How does a small protein hold a surface that is greasy in one place and charged in the next? Oily side chains want to be covered by other oily side chains, while acidic and basic ones want a partner of opposite charge or a hydrogen bond, and a binder must satisfy both at once. That is the problem posed by this target, a CoA-binding protein from the Bacteroidota/Chlorobiota group, shown here perhaps as a single domain. The binder is a nanobody, which reaches the site with three variable loops (CDR1, CDR2 and CDR3) and part of its framework. Structures and outcomes alike are computed, not measured: each effect reported here rests on how a structure prediction model scores the interface.

Target sequence: MTTEDVLNNYKKIAVLGFSQNPVRPSNHITIYLQKVGYTVYGVNPGLAGREVDGIKCYGSLSEIKDEVDIVNVFRNARYLPEIIDEVLSLPYKPKVIWTQLEVVNADAKARAIAAGIDYVEDKCIYVEHKLNPNVKK

Starting binder sequence: DVQLQESGGGLVQAGGSLRLSCAASGSIDGIYVAGWWRQAPGKEREFVARITGGRITKLADSVKGRFTISIDSAENTLALQMNRLKPEDTAVYYCFALIGGLYWGQGTQVTVSS

Predicted structure:
Amino acid sequence: MTTEDVLNNYKKIAVLGFSQNPVRPSNHITIYLQKVGYTVYGVNPGLAGREVDGIKCYGSLSEIKDEVDIVNVFRNARYLPEIIDEVLSLPYKPKVIWTQLEVVNADAKARAIAAGIDYVEDKCIYVEHKLNPNVKK
Amino acid sequence: DVQLQESGGGLVQAGGSLRLSCAASGSIDGIYVAGWWRQAPGKEREFVARITGGRITKLADSVKGRFTISIDSAENTLALQMNRLKPEDTAVYYCFALIGGLYWGQGTQVTVSS
């Protein structure tokens, strides 16, 4: 799927590495996604059970009671292997893993694709939503 | 609040070079990403190049090996060096920067004649 297909067709986004610090991209980008109509879930062990800027936070992806469409990864690429492990252990299959800038790992990408999960790599979800004319605003 | 202004566009013959600059009105220290998109007549806007705060670059396949993106923090500018220009590079080039918010420039026309 293209980035515009993902953004136009899916609504529920788990943000891995969500931060309460408003200067961090994982904070202000998540607030943008909520503002433009996505359902967002903040994932950060340190924020489990909290609500930050109207965003419900969870300690892990598996603690979210909804089935999420997009797993948006802000965490350092060194965590991608364990993130793929967690995604593959879910009782459902997310539609797409979307890694932010510099979050790249070829083996992690291949593992997700082999499991039938679409993969967007090394792209900023805010830039793609805002600047791509084919994304419905 | 950051304002961006592109310069350096113009008319150039195929095989030639241009250097685009994007001047920022505020500090670009702490950017998440900055870069360039372009829009050719009758075409959709497309990605050209970006550079991260960690100075990791990425270019579209169509310009890889020909274009170079850089940041000059002292001058508060983003630059796009365009070499071996082709007629298909003809477009309005827009710079952008994401630093707390997403900012666009007004665009600069690049026209490559055959």
């Amino acid at each position: 799927m293209t980035t515009e297909d993902v953004l136009n067709n899916y609504k529920k986004i788990a943000v891995l590495g969500f931060s309460q610090n408003p200067v961090r991209p994982s904070n202000h980008i998540t607030i943008y996604l909520q503002k433009v109509g996505y359902t967002v879930y903040g994932v950060n062990p340190g924020l489990a059970g909290r609500e930050v800027d109207g965003i419900k936070c969870y300690g892990s992806l598996s603690e979210i009671k909804d089935e999420v469409d997009i797993v948006n990864v802000f965490r350092n690429a060194r965590y991608l292997p364990e993130i793929i492990d967690e995604v593959l252990s879910l009782p459902y299959k997310p539609k797409v893993i979307w890694t932010q800038l510099e979050v790249v790992n070829a083996d992690a990408k291949a593992r997700a694709i082999a499991a039938g999960i679409d993969y967007v790599e090394d792209k900023c979800i805010y830039v793609e939503h805002k600047l791509n004319p084919n994304v419905k605003k | 609040d950051v304002q961006l202004q592109e310069s350096g566009g113009g008319l150039v013959q195929a095989g030639g070079s241009l250097r685009l600059s994007c001047a920022a009105s505020g500090s670009i220290d702490g950017i998440y990403v900055a870069g360039w998109w372009r829009q050719a007549p009758g075409k959709e806007r497309e990605f050209v190049a970006r550079i991260t705060g960690g100075r990791i670059t990425k270019l579209a396949d169509s310009v890889k090996g020909r274009f170079t993106i850089s940041i000059d923090s002292a001058e508060n500018t983003l630059a796009l060096q365009m070499n071996r220009l082709k007629p298909e590079d003809t477009a309005v080039y827009y710079c952008f920067a994401l630093i707390g918010g997403l900012y666009w420039g007004q665009g600069t026309q690049v026209t490559v004649s055959s």

Residues are numbered sequentially along each chain, not by an antibody scheme. The starting binder is the first working design, and each candidate is compared with the working design of its moment.

### Tyr32 and Leu98

Will the target be bound less tightly after valine in place of Tyr32, in CDR1, and isoleucine in place of Leu98, in CDR3? Yes, much less tightly, by prediction, so the working design stays as it is. In it, the binder's Tyr32 lies against the target's Pro25, Ile29, Leu101 and Cys124 and hydrogen-bonds to Gln100, while Leu98 touches the target's Tyr126. The model cannot place the candidate with confidence. Valine is small and cannot hydrogen-bond through its side chain, which may matter, but the two mutations came together and neither can be blamed alone.

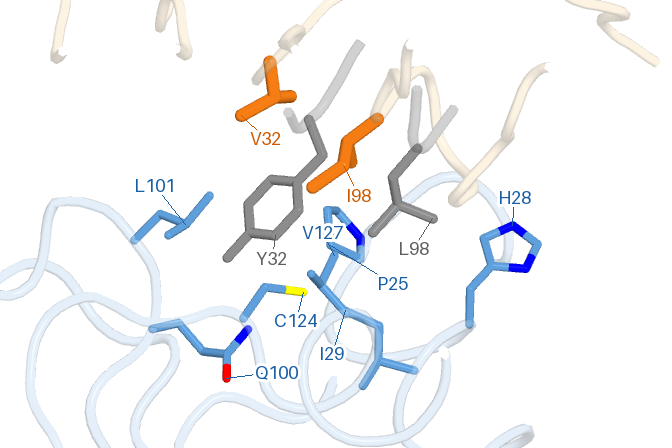
Valine in place of Tyr32 and isoleucine in place of Leu98 (old side chains gray, new ones orange), near the target's Pro25, Ile29, Gln100 and Leu101 (blue). Throughout, dashed lines are the polar contacts of just the one model drawn; the text goes by what most predictions agree on, which may be fewer bonds.

### Arg50 and Leu98

Do lysine in place of Arg50, in CDR2, and phenylalanine in place of Leu98 improve binding, or are they a liability? A serious liability, the model predicts, and neither is kept. Arg50 forms a salt bridge with the target's Asp122, and Leu98 again meets Tyr126. Lysine keeps the positive charge, so charge alone does not explain the result. With no trustworthy pose for the candidate, the contacts cannot say which mutation does the harm.

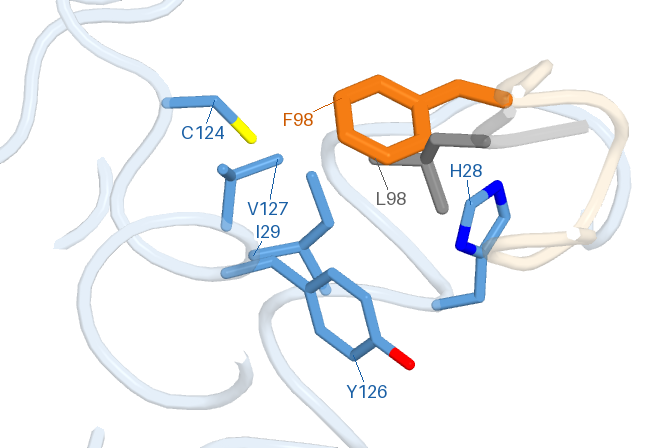
Phenylalanine in place of Leu98, near the target's His28, Ile29 and Tyr126.

### Tyr32 and Arg50

What should we predict for target engagement when alanine replaces Tyr32 and asparagine replaces Arg50? Probably far weaker engagement, and the working design is unchanged. Alanine leaves little to cover Pro25, Ile29, Leu101 and Cys124, and nothing in its side chain to bond with Gln100. Asparagine carries no charge to pair with Asp122. Either loss could plausibly hurt; the model finds no reliable pose that would separate them.

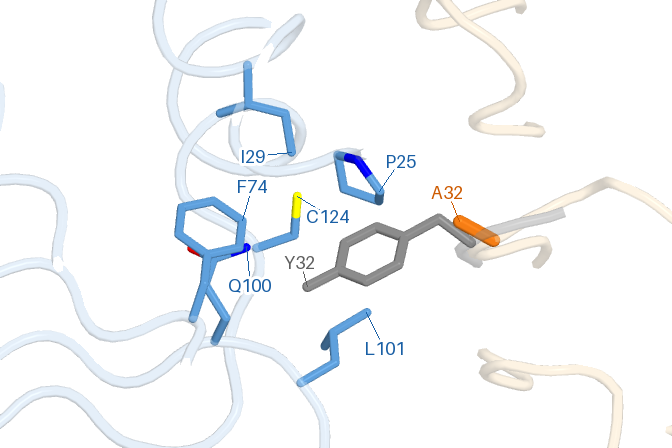
Alanine in place of Tyr32, laid onto the earlier design's pose, near the target's Pro25, Ile29, Gln100 and Leu101.

### Tyr32 and Leu98 again

Could isoleucine in place of Tyr32, with tyrosine in place of Leu98, cost the binder some of its grip on the target? Yes, the predicted grip loosens greatly, and both mutations are dropped. Isoleucine is bulkier than valine and thoroughly oily, yet it has neither an aromatic ring nor a polar group for Gln100. That may be its weakness, though the tyrosine at position 98 could share the blame, and the candidate's placement is too uncertain to tell.

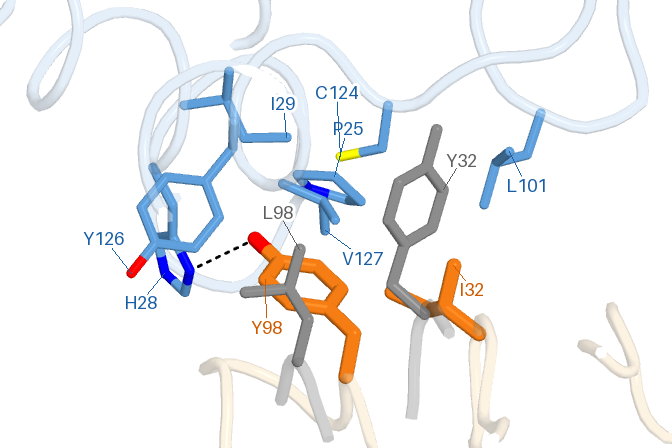
Isoleucine in place of Tyr32 and tyrosine in place of Leu98, near the target's Pro25, Ile29, Leu101 and Tyr126.

### Tyr32 and Gly101

Do methionine in place of Tyr32 and valine in place of Gly101, in CDR3, improve complementarity at the interface with the target? No, binding is predicted to worsen sharply, and the working design stands. Methionine is long and oily but, like isoleucine, offers no ring and no hydrogen bond to Gln100. Gly101 makes only slight contact with Tyr126, so it has little to lose there, though a side chain where there was none could disturb the loop. The pair cannot be untangled from an unreliable pose.

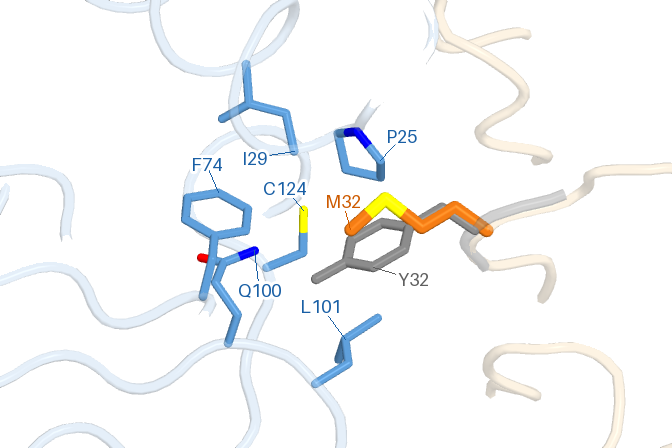
Methionine in place of Tyr32, laid onto the earlier design's pose, near the target's Pro25, Ile29, Gln100 and Leu101.

### Tyr32 alone

Will the target be bound less tightly after glutamine in place of Tyr32, with nothing else changed? Yes, far less tightly, according to the model, and tyrosine stays. Here the effect belongs to one mutation. Glutamine can hydrogen-bond, but it has no aromatic ring to lay against the oily residues around Pro25 and Leu101. The inference is that polarity without the ring is not enough. Once more the model offers no dependable pose.

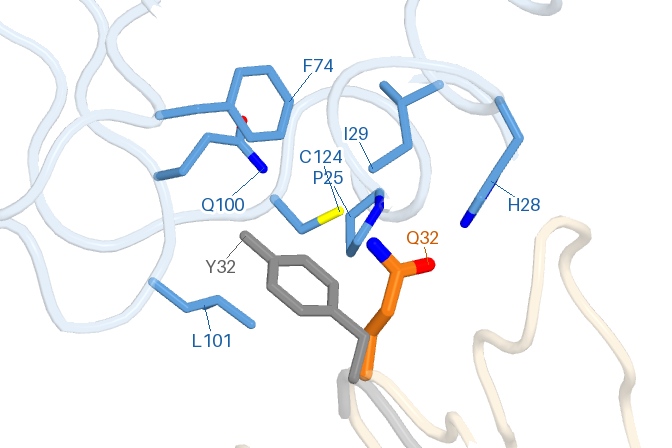
Glutamine in place of Tyr32, laid onto the earlier design's pose, near the target's Pro25, Ile29, Gln100 and Leu101.

### Lys58 and Phe96

Do leucine in place of Lys58, in CDR2, and tryptophan in place of Phe96, in CDR3, improve binding, or are they a liability? A liability, plainly though not drastically, by prediction; neither is adopted. Lys58 pairs with Asp122 in a salt bridge, and oily Leu58 makes no steady contact with the target. Trp96 still covers Val127 and Leu131, as Phe96 did. Elsewhere, the backbone of Gly54 gains a hydrogen bond to Glu102, but Trp37 loses Leu131, and Leu102 loses both Val127 and Leu131. Losing the charge pair is a likely cause, not a proven one.

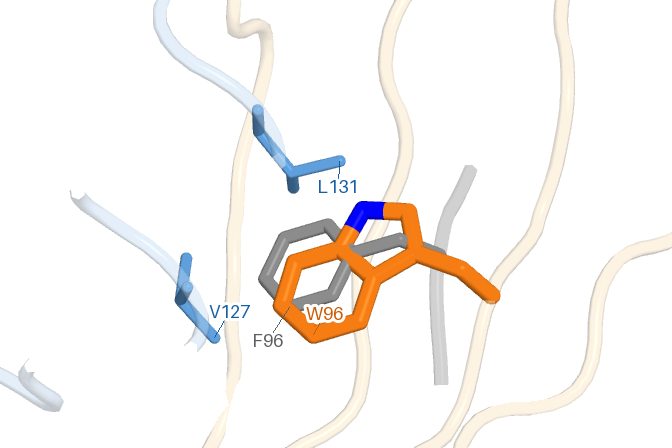
Tryptophan in place of Phe96, near the target's Val127 and Leu131.

### Gly54 and Leu98

What consequence should we predict when leucine replaces Gly54, in CDR2, and methionine replaces Leu98? Probably much weaker engagement, so both original residues remain. Gly54 makes only slight contact with the target's Glu102, and an oily leucine has nothing to offer that acid, which may count against it. Methionine at position 98 is equally suspect, and without a confident pose the contacts do not decide.

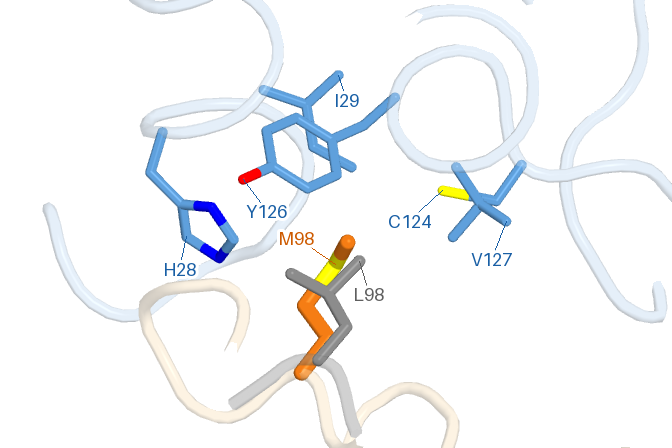
Methionine in place of Leu98, near the target's His28, Ile29 and Tyr126.

### Leu98 and Gly100

Could aspartate in place of Leu98, with leucine in place of Gly100, both in CDR3, cost the binder some of its grip? No, the predicted grip tightens greatly, and this candidate becomes the working design. Asp98 hydrogen-bonds to the target's His28 and rests against it while keeping contact with Tyr126. Leu100 covers Val23, where glycine made only slight contact with His28. Tyr32 also gains a hydrogen bond to the backbone of Leu101. An acid beside a histidine, and an oily side chain on a valine, are both sensible pairings, but the gain belongs to the two together.

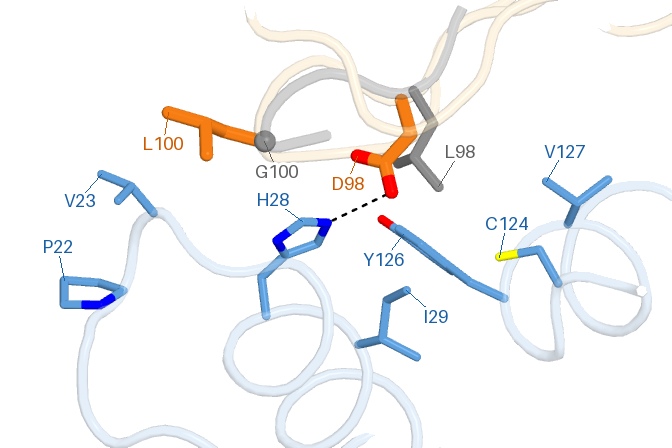
Aspartate in place of Leu98 and leucine in place of Gly100, near the target's Val23, His28 and Tyr126.

### Gly54 alone

Does asparagine in place of Gly54 improve complementarity at the interface with the target? Yes, binding is predicted to improve clearly, and Asn54 is carried forward. In the working design Gly54 has no steady contact with the target; Asn54 both touches Glu102 and hydrogen-bonds to it. This mutation stands alone, so the credit is its own. A small polar side chain probably suits an acidic neighbour.

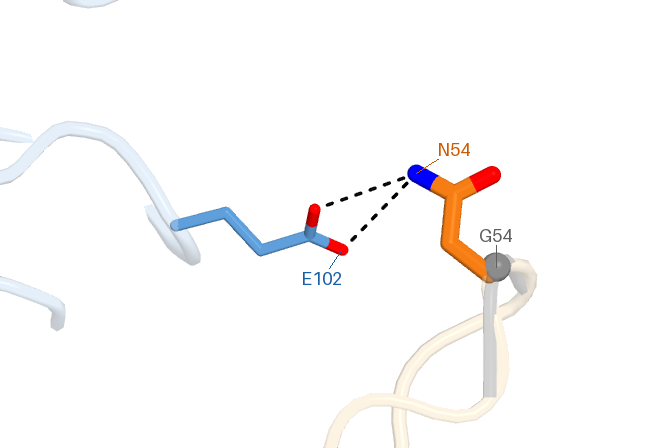
Asparagine in place of Gly54, near the target's Glu102.

### Asp98 and Gly101

Will the target be bound less tightly after tyrosine in place of Asp98 and phenylalanine in place of Gly101? Yes, much less tightly, in the model's estimate, and Asp98 and Gly101 stay. Yet Tyr98 keeps the hydrogen bond to His28 and touches more of the target, adding Ile29 and Cys124 to His28 and Tyr126. Phe101 finds no steady contact, Tyr32 loses Ile29, and Leu102 loses Val127. Two bulky rings may crowd the loop, but the contacts do not fully explain so large a drop.

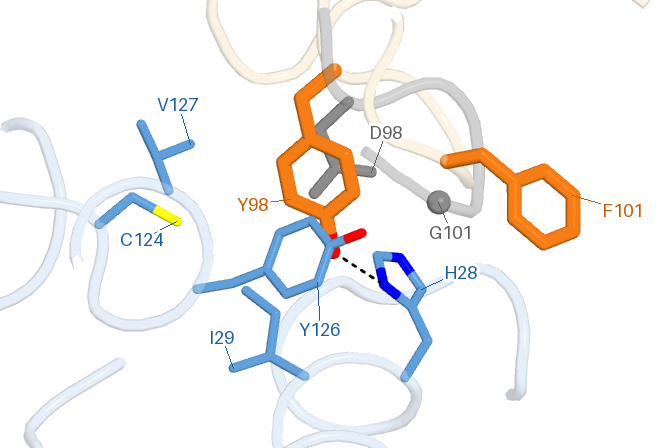
Tyrosine in place of Asp98 and phenylalanine in place of Gly101, near the target's His28, Ile29, Cys124 and Tyr126.

### Ile31 and Phe96

Do methionine in place of Ile31, in CDR1, and tyrosine in place of Phe96 improve binding, or are they a liability? They improve it clearly, by prediction, and both enter the working design. The contacts barely say why. Neither Ile31 nor Met31 steadily touches the target, and Tyr96 covers Val127 and Leu131 just as Phe96 did. Tyrosine keeps the ring and adds a hydroxyl, but no new bond to the target appears, so the source of the gain stays open.

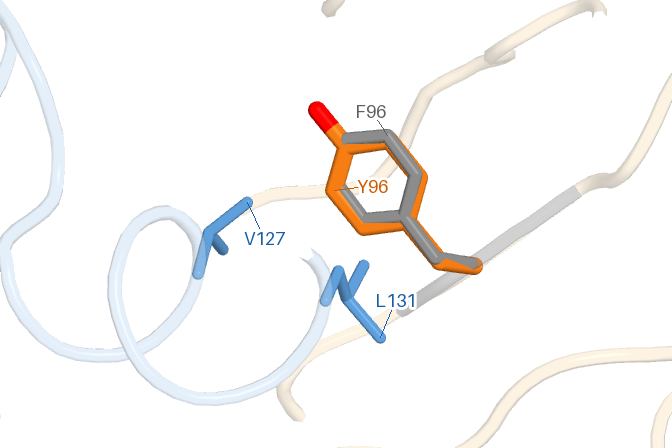
Tyrosine in place of Phe96, near the target's Val127 and Leu131.

### Tyr32 and Leu102

What should we predict for engagement when histidine replaces Tyr32 and isoleucine replaces Leu102, in CDR3? Probably much weaker engagement, and neither is kept. Ile102 preserves every contact of Leu102: the oily cover over Tyr126, Val127, Lys130 and Leu131, and its backbone hydrogen bond to Tyr126. His32 still touches Pro25, Leu101 and Cys124 but loses Ile29 and the hydrogen bonds to Gln100 and to the backbone of Leu101. Suspicion falls on histidine, whose smaller ring seems a poor substitute, although the mutations were not separated.

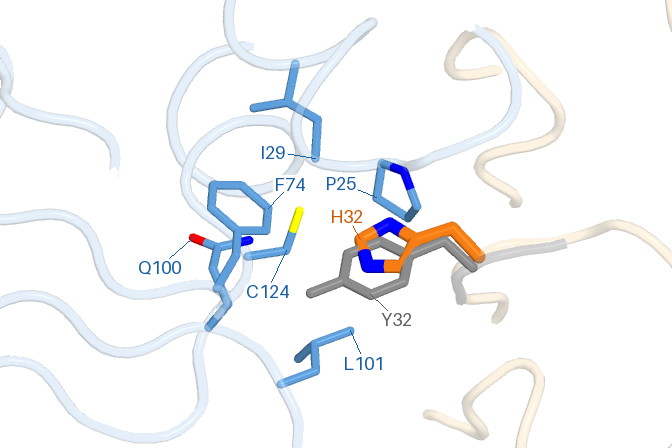
Histidine in place of Tyr32, near the target's Pro25, Ile29, Gln100 and Leu101.

### Leu102 alone

Could methionine in place of Leu102 cost the binder some of its grip? Yes, the predicted grip loosens, plainly but not drastically, and leucine stays. Met102 keeps only Tyr126, giving up Val127, Lys130, Leu131 and the backbone hydrogen bond. Contacts farther off go too: Tyr32 with Ile29 and Cys124, and Asp98 with Tyr126. Both side chains are oily, so the shape of leucine probably matters here.

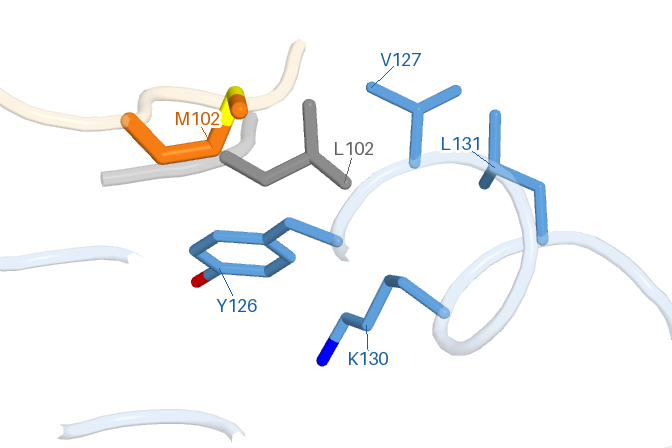
Methionine in place of Leu102, near the target's Tyr126, Val127, Lys130 and Leu131.

### Tyr32 and Gly101 again

Do tryptophan in place of Tyr32 and tyrosine in place of Gly101 improve complementarity at the interface? No, binding is predicted to worsen greatly, and the working design holds. Trp32 has a large ring and reaches Phe74 as well as Pro25 and Leu101, but it loses Ile29, Cys124 and both hydrogen bonds. Tyr101 makes only slight contact with Tyr126 and Lys130. Tryptophan is probably too big to settle as tyrosine does, with the second mutation a possible accomplice.

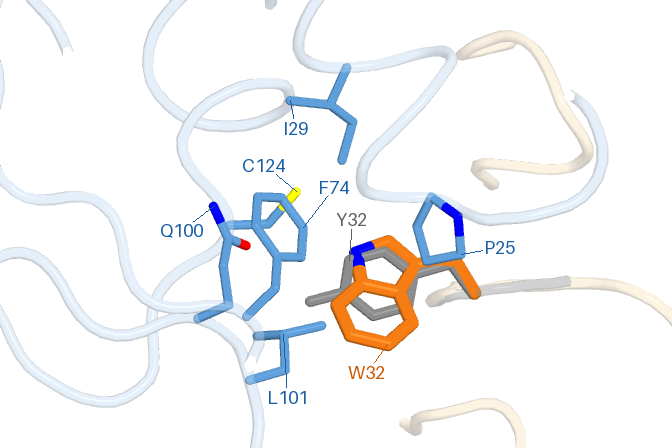
Tryptophan in place of Tyr32, near the target's Pro25, Ile29, Phe74 and Leu101.

### The design that remains

The best design overall is the one that took in methionine at position 31 and tyrosine at 96, on top of Asn54, Asp98 and Leu100. It is predicted to bind far better than the starting binder, through a confidently modelled interface.

Final binder sequence: DVQLQESGGGLVQAGGSLRLSCAASGSIDGMYVAGWWRQAPGKEREFVARITGNRITKLADSVKGRFTISIDSAENTLALQMNRLKPEDTAVYYCYADILGLYWGQGTQVTVSS

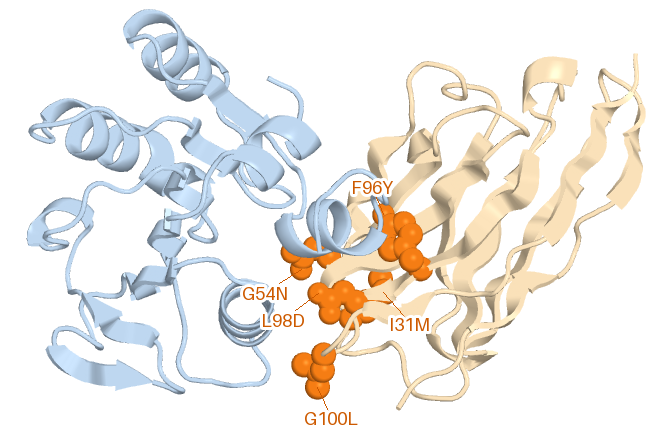
The whole final complex, target pale blue and binder pale orange, with the side chains that differ from the start shown as orange spheres.

### What does this target want from a binder?

At position 32, the predictions favor tyrosine, which combines an aromatic ring for Pro25, Ile29, Leu101 and Cys124 with hydrogen bonds to Gln100 and the backbone of Leu101. Every replacement fares far worse, whether small, oily, polar or aromatic, though only glutamine was tried alone.

Facing the target's acids, they favor polar or positive side chains: Asn54 for Glu102, and Arg50 and Lys58 for Asp122. The case for asparagine is the cleanest; changes at 50 and 58 always came with others. Leucine is best avoided at 54 and 58, with the same caution.

In CDR3, they favor Asp98 beside His28 together with Leu100 on Val23, a pair never separated. Oily or aromatic replacements at 98 all appear in candidates that fall far behind, always with a companion mutation. Leu102 should stay to cover Val127, Lys130 and Leu131, since methionine alone weakens the prediction. An aromatic residue suits position 96, with tyrosine part of the best design. Gly101 is safest left alone: valine, phenylalanine and tyrosine there all accompany steep predicted losses, none of them isolated.